# Mutating a nanobody against a Sphingopyxis KTSC domain

The target is a KTSC domain-containing protein from Sphingopyxis, possibly a single domain of it.

Target sequence: MIDHVAYDEAASVLSISFRGTGRYLYHGVPRAIYDGLCAADSLGAYFNAHIKDHFRCERNPARRRFGPGA

Starting nanobody, numbered sequentially along the chain: QVQLQESGGGLVQPGGSLRLSCAASGSVSSIVLMGWYRQPPGKQREWVATINIDGIPKYADSVKGRFAISRDNAKNTVYLQMNDLKPEDTAVYYCNAILQYGQSWGQGTQVTVSS

Co-folded model of the target and the binder:
């Protein structure tokens, strides 16, 4: 279940927060993929088809930092 | 700009096989993800398979185990091997390339699975 989505266009990094499992960063993600995710009828289905296992992924420990958008 | 050209469609019996090809030309170094979509008669276009630049594939549940997507980077070509074809696989199959900004679609190739 996707809780929150954010995109850094300059860095081509897509941030996805999953309920219960945490926040993940996907690298090298084109803007067209982010736009498609935001327009999708099902975020989970779109993620599985176009994002999961297609882009380098890392867990973002920034969830534990103070500040806006942490 | 990227141009996509599909080929390999046709008429085939149930249980048969076809291999679709999608040749990309133009600014091909900007391609991030390629895939196949299909539009059955009277229905909306639906996702079939995608493959990233590292060659990692993903499939819709309806085609898993029967279809295989692959790519030949030297030819800038993506293939869809379709085995054990069923009447419900009848559709116009479209190739898609996702770029850093925007995407490109092919013209489509008809696949008809009929007795």
């Amino acid at each position: 279940m996707i809780d929150h989505v954010a995109y850094d266009e300059a860095a081509s990094v897509l941030s996805i927060s999953f309920r219960g499992t945490g926040r993940y960063l996907y690298h090298g993600v084109p803007r067209a993929i982010y736009d498609g995710l935001c327009a999708a009828d099902s975020l989970g289905a779109y993620f599985n088809a176009h994002i999961k296992d297609h882009f380098r992924c890392e867990r973002n420990p920034a969830r534990r930092r103070f500040g806006p958008g942490a | 700009q990227v141009q996509l050209q599909e080929s390999g469609g046709g008429l085939v019996q149930p249980g048969g096989s076809l291999r679709l090809s999608c040749a990309a030309s133009g600014s091909v170094s900007s391609i991030v993800l390629m895939g196949w979509y299909r539009q059955p008669p009277g229905k909306q276009r639906e996702w079939v398979a995608t493959i990233n630049i590292d060659g990692i594939p993903k499939y819709a549940d309806s085609v898993k185990g029967r279809f295989a997507i692959s790519r030949d980077n030297a030819k800038n070509t993506v293939y869809l091997q379709m085995n054990d074809l069923k009447p419900e696989d009848t559709a116009v199959y479209y190739c898609n390339a996702i770029l850093q900004y925007g995407q490109s679609w092919g013209q489509g190739t008809q696949v008809t699975v009929s007795s």

All structures and binding effects described here were predicted by computer, not measured in a laboratory.

## Trial 1: Position 52

With aspartate in place of Asn52 in the binder's CDR2, the design ranked worse. The asparagine had rested against the target's His54 and hydrogen-bonded to the backbone of Asp53 and His54, whereas the mutant could not be placed reliably. Aspartate has a similar shape but cannot donate hydrogen bonds, and its charge may have been unwelcome near the target's Asp53. The starting design remained the current lead.

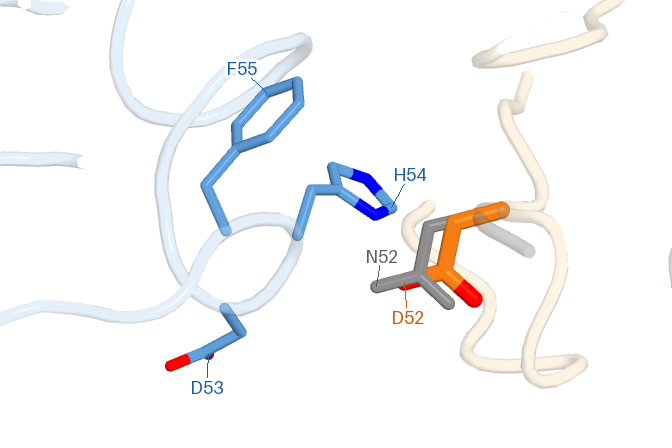
Aspartate in place of Asn52, with the old side chain in gray, the new one in orange and the target's Asp53, His54 and Phe55 in blue. Dashes in these pictures mark polar contacts in a single prediction; a bond that most other predictions lack is treated as absent in the text.

## Trial 2: Position 33

Predicted affinity fell with tyrosine in place of Leu33 in CDR1. Leucine had lain against the target's His50 and His54, but with tyrosine the binding arrangement became uncertain. A large, rigid ring may not have fitted the space beside those histidines, and leucine stayed.

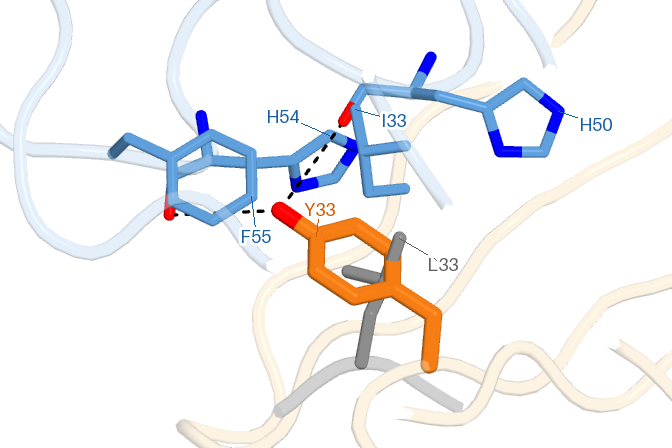
Tyrosine in place of Leu33, with the target's Ile33, His50, His54 and Phe55.

## Trial 3: Position 98

Methionine in place of Ile98 in CDR3 raised predicted affinity. Isoleucine had reached only the target's Ile33, while methionine also met Pro30 and Ala32. Its longer, unbranched chain probably covered this nonpolar patch at the start of a helix more fully.

Elsewhere, the binder's Leu33 gained contact with the target's Ile33, and its Lys58 and Tyr101 formed hydrogen bonds to the backbone of the target's Lys52 and Glu9, respectively. Lys58 lost a salt bridge to the target's Asp53, and the binder's Thr50 lost a hydrogen bond to the target's Ala49 backbone. The Met98 design became the current lead.

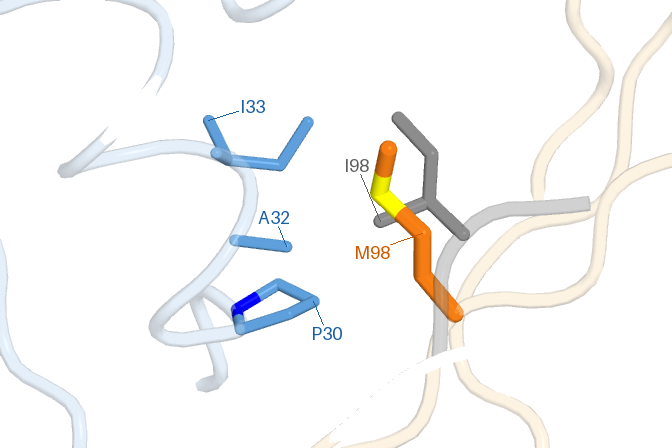
Methionine in place of Ile98, with the target's Pro30, Ala32 and Ile33.

## Trial 4: Position 56

Glutamate in place of Ile56 in CDR2 ranked far worse than the current lead. Isoleucine had only grazed the target's Asp53 and His54, yet the mutant had no dependable modelled position. Repulsion from Asp53 may have contributed, though such light contacts hardly explain so large a loss. The mutation was dropped.

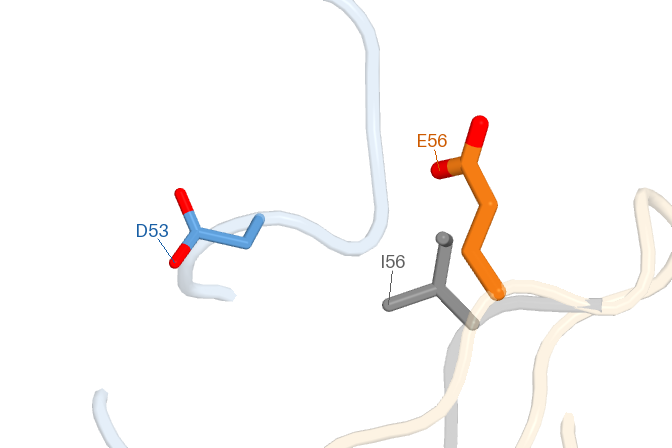
Glutamate in place of Ile56, with the target's Asp53.

## Trial 5: Position 52

Predicted affinity fell sharply with leucine in place of Asn52 in CDR2. The binder's hold on the backbone of the target's Asp53 and His54 gave way to an uncertain complex. Leucine is close to asparagine in size, but its side chain forms no hydrogen bonds. Together with the aspartate result, this suggested a need for a neutral polar group, and Asn52 was retained.

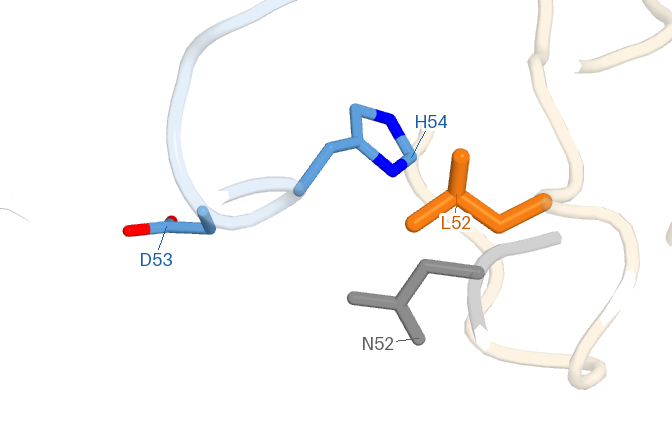
Leucine in place of Asn52, with the target's Asp53 and His54.

## Trial 6: Position 33

The design with asparagine in place of Leu33 in CDR1 ranked far worse. In the current lead, leucine touched the target's Ile33 and His54, while the mutant could not be docked with confidence. Since both a small amide and a bulky tyrosine had done worse, the site probably favored a nonpolar side chain of moderate size. The lead kept its leucine.

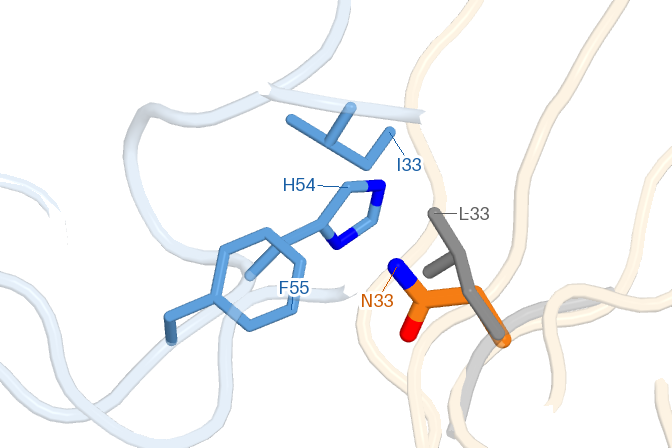
Asparagine in place of Leu33, with the variant laid onto the earlier design's pose beside the target's Ile33, His54 and Phe55.

## Trial 7: Position 58

Serine in place of Lys58 in CDR2 lowered predicted affinity. Lysine had stretched along the target's Ala49 and His54 and hydrogen-bonded to the backbone of Asn48 and Lys52. The serine mutant's placement was unreliable, plausibly because so short a side chain could not span those partners. Lysine stayed.

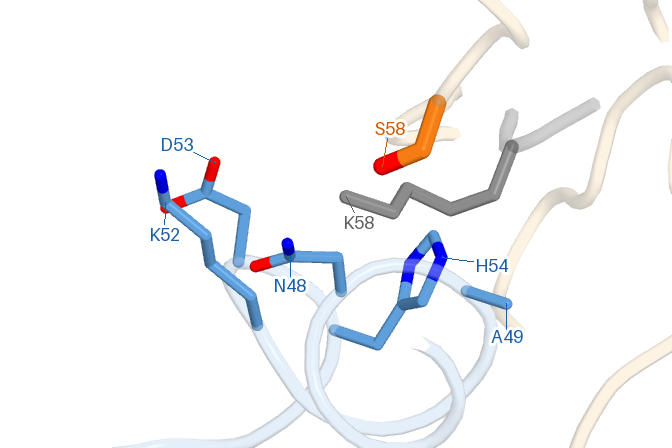
Serine in place of Lys58, with the target's Asn48, Ala49, Lys52, Asp53 and His54.

## Trial 8: Position 56

With phenylalanine in place of Ile56 in CDR2, predicted affinity fell steeply. Isoleucine's light touch on the target's Asp53 and His54 was not replaced by any trustworthy arrangement. Phenylalanine is uncharged, so repulsion could not account for both losses at this position. Isoleucine may have helped shape the binder's loop, although the contacts did not show this. The current lead was unchanged.

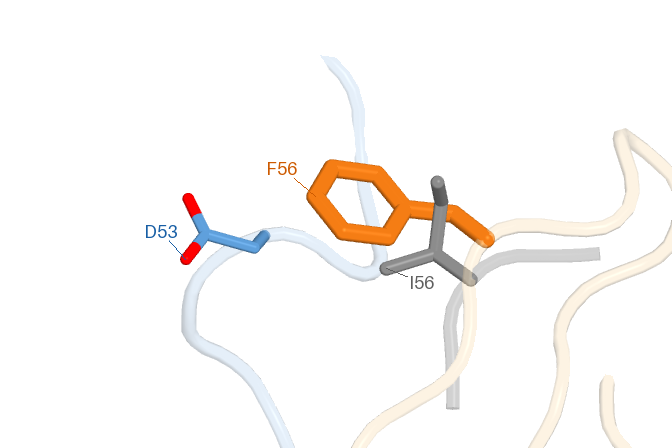
Phenylalanine in place of Ile56, with the target's Asp53.

## Trial 9: Position 58

Tyrosine in place of Lys58 in CDR2 ranked far worse. Where lysine had bonded to the backbone of the target's Asn48 and Lys52, tyrosine left the binding mode unresolved. It has more reach than serine but lacks lysine's flexibility and positive charge, so length alone seemed insufficient. The mutation was discarded.

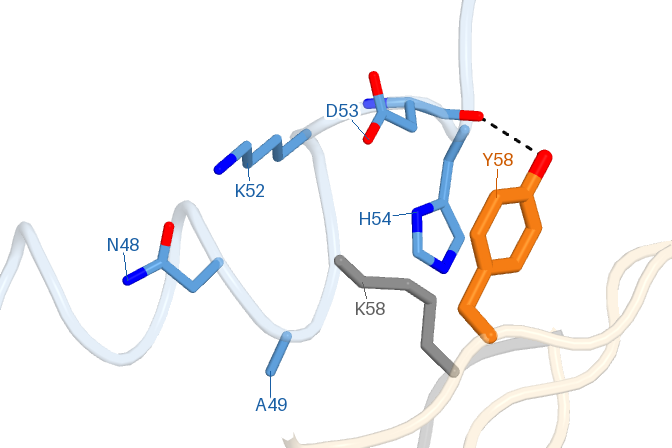
Tyrosine in place of Lys58, with the target's Asn48, Ala49, Lys52, Asp53 and His54.

## Trial 10: Position 50

The design with asparagine in place of Thr50 in CDR2 ranked better. Threonine had hydrogen-bonded only to the target's His54. Asparagine kept that bond, nestled against the same residue and added bonds to the target's His50 and Ala49 backbone. An amide can donate and accept through separate atoms, which probably let it link the target's helix to the following loop.

The binder's Lys58 moved against the target's Asp53 and regained its salt bridge, giving up contact with Ala49 and its bond to Lys52. The binder's Leu33 lost touch with the target's Ile33. The current lead now carried Asn50 and Met98.

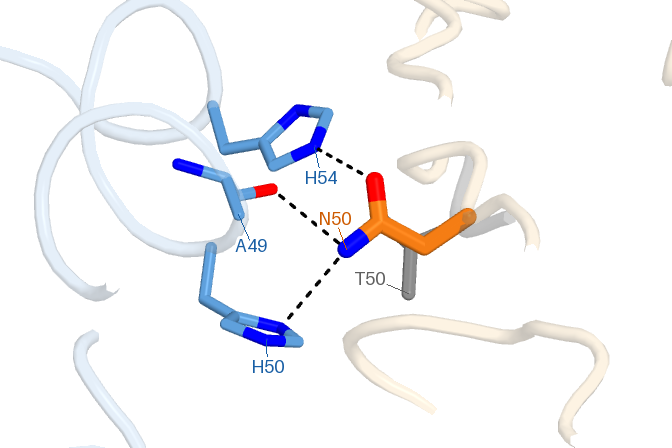
Asparagine in place of Thr50, with the target's Ala49, His50 and His54.

## Trial 11: Position 50

Leucine in place of the new Asn50 caused a large fall in predicted affinity. It leaned on the target's His50 but made none of asparagine's hydrogen bonds. The binder's Leu33 gained contacts with the target's Ile33 and Phe55, and its Ile56 backbone bonded to the target's His54, while its Lys58 lost close contact with the target's Asp53. The gains evidently did not compensate, suggesting that polar bonding mattered more here than filling space. Asn50 remained.

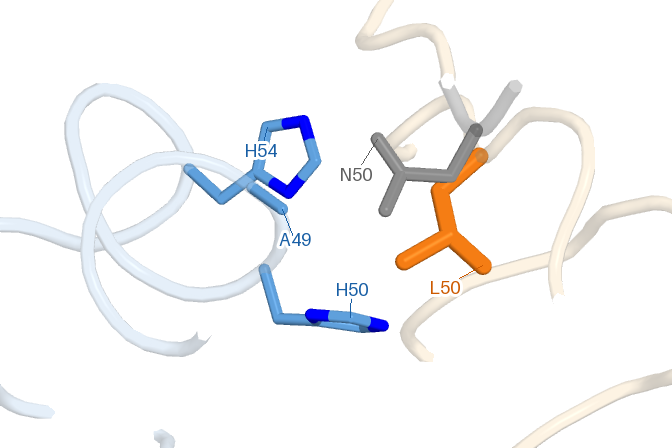
Leucine in place of Asn50, with the target's Ala49, His50 and His54.

## Trial 12: Position 58

Tyrosine in place of Lys58, now alongside Asn50, again ranked far worse. In this lead, lysine formed a salt bridge with the target's Asp53, lay against Asp53 and His54, and bonded to the Asn48 backbone. Tyrosine once more gave no reliable complex. Its poor showing with and without that salt bridge in the lead suggested that lysine offered more than one charge pair, and lysine was kept.

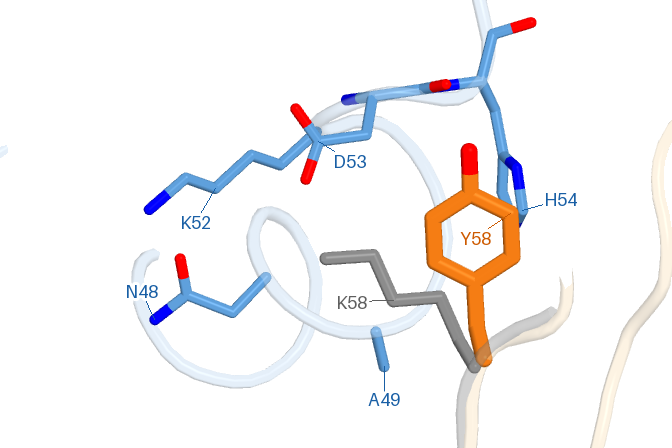
Tyrosine in place of Lys58, with the variant laid onto the earlier design's pose beside the target's Asn48, Ala49, Lys52, Asp53 and His54.

## Trial 13: Position 56

Predicted affinity fell with asparagine in place of Ile56 in CDR2. Asparagine formed a hydrogen bond to the backbone of the target's Asp53, where isoleucine had merely brushed Asp53 and His54. The contacts therefore did not explain the loss, and an added hydrogen bond was no guarantee of improvement. Ile56 stayed in the current lead.

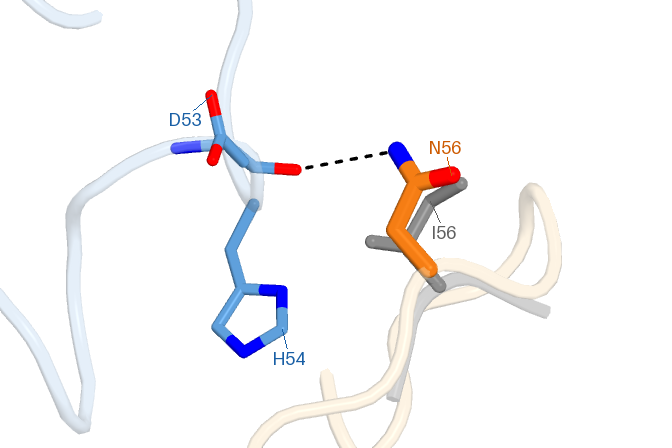
Asparagine in place of Ile56, with the target's Asp53 and His54.

## Trial 14: Position 101

Arginine in place of Tyr101 in CDR3 raised predicted affinity. Tyrosine had no consistent target contact in the current lead, whereas arginine settled against the target's Glu9. A long, positive side chain probably suited this acidic loop residue. The binder's Met98 also firmed up contacts with the target's Pro30 and Ala32, and its Gln100 bonded to the target's Gly28 backbone, hinting that CDR3 sat better as a whole. Arg101 joined Asn50 and Met98 in the lead.

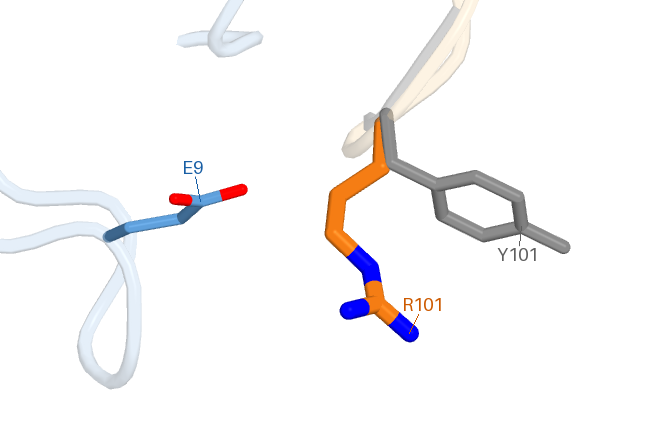
Arginine in place of Tyr101, with the target's Glu9.

## Trial 15: Position 50

With threonine back in place of Asn50, the design ranked worse. Threonine touched the target's His54 but made none of the hydrogen bonds to Ala49, His50 and His54. The binder's Leu33 recovered contact with the target's Ile33, but its Lys58 lost the Asp53 salt bridge and its Gln100 lost the bond to Gly28. This reversal supported the value of the amide in a second background, and Asn50 was retained.

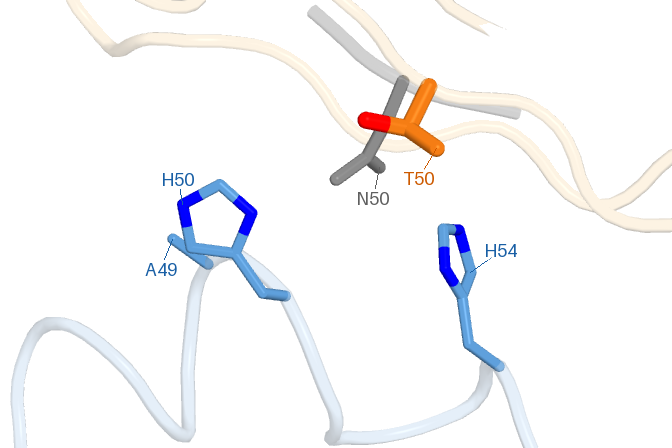
Threonine in place of Asn50, with the target's Ala49, His50 and His54.

## Trial 16: Position 58

Asparagine in place of Lys58 in CDR2 sharply lowered predicted affinity. The binder shifted on the target, and position 58 exchanged its contacts with Asn48, Asp53 and His54 for a glancing touch on Gly28. In CDR3, Met98 lost the target's Pro30 and Ala32, and Gln100 lost its bond to Gly28. As with serine and tyrosine, removing the long, flexible, charged side chain seemed to unseat the whole binder. Lys58 stayed.

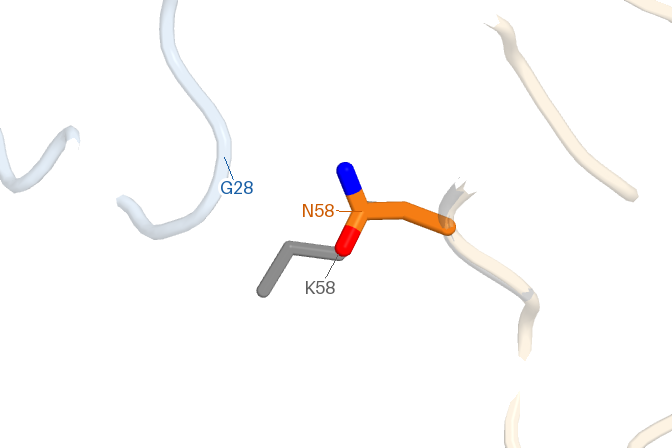
Asparagine in place of Lys58, with the old binder laid onto the new pose and the target's Gly28 shown.

## Trial 17: Position 100

The design with leucine in place of Gln100 in CDR3 ranked better. Glutamine had hydrogen-bonded to the target's Ser12 and Gly28 backbone. Leucine gave up both bonds and lay against Gly28, preserving the backbone-to-backbone bond with the target's Arg31. Elsewhere, the binder's Lys58 lost close contact with the target's Asp53 but kept the salt bridge.

Glycine leaves its backbone exposed, and covering it with a nonpolar side chain may have been worth more than hydrogen bonds that water could also supply. Leu100 was carried forward.

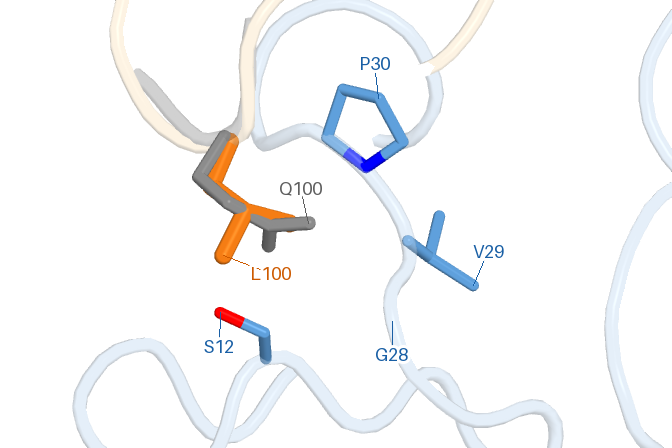
Leucine in place of Gln100, with the target's Ser12, Gly28, Val29 and Pro30.

## The final design

The best design combined Asn50, Met98, Leu100 and Arg101. It ranked far better than the starting nanobody, and its interface was predicted with confidence.

Final sequence: QVQLQESGGGLVQPGGSLRLSCAASGSVSSIVLMGWYRQPPGKQREWVANINIDGIPKYADSVKGRFAISRDNAKNTVYLQMNDLKPEDTAVYYCNAMLLRGQSWGQGTQVTVSS

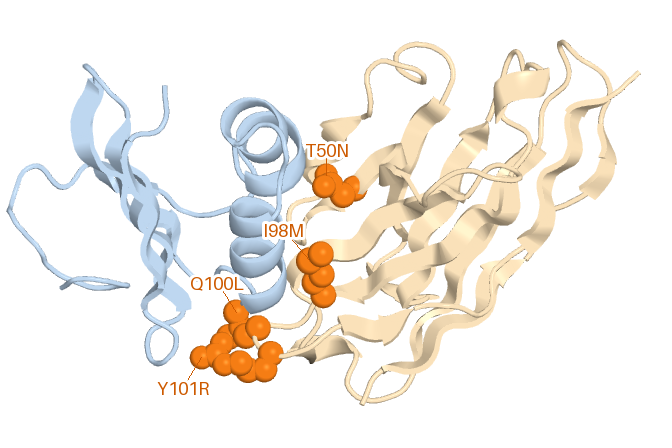
The final complex, with the target in pale blue, the binder in pale orange and the side chains that differ from the start as orange spheres.

## What this target wants from a binder

Around the target's His54, the predictions favored precise polar contacts from CDR2. The binder's Asn50 bonded to Ala49, His50 and His54, and its Asn52 to the His54 backbone, so both positions appeared to need neutral amides. Position 58 favored lysine, which reached the backbone of the target's Asn48 and Lys52 and paired with Asp53.

Nonpolar side chains did best nearby. The binder's Leu33 rested on His54, its Met98 covered Pro30, Ala32 and Ile33, and its Leu100 covered Gly28. Its Val32 met the target's Pro30 and Phe55, and its framework Trp47 met Ala49 and His50, though neither was mutated. Position 101 favored arginine, which in the final model formed a salt bridge with the target's Glu9 and hydrogen bonds to its backbone and to Ser12.

The predictions argued against acidic residues near the target's Asp53, leucine at binder positions 50 and 52, a bulky ring or polar amide at 33, and giving up Lys58. They also favored keeping Ile56, which outranked every replacement tried despite scarcely meeting the target.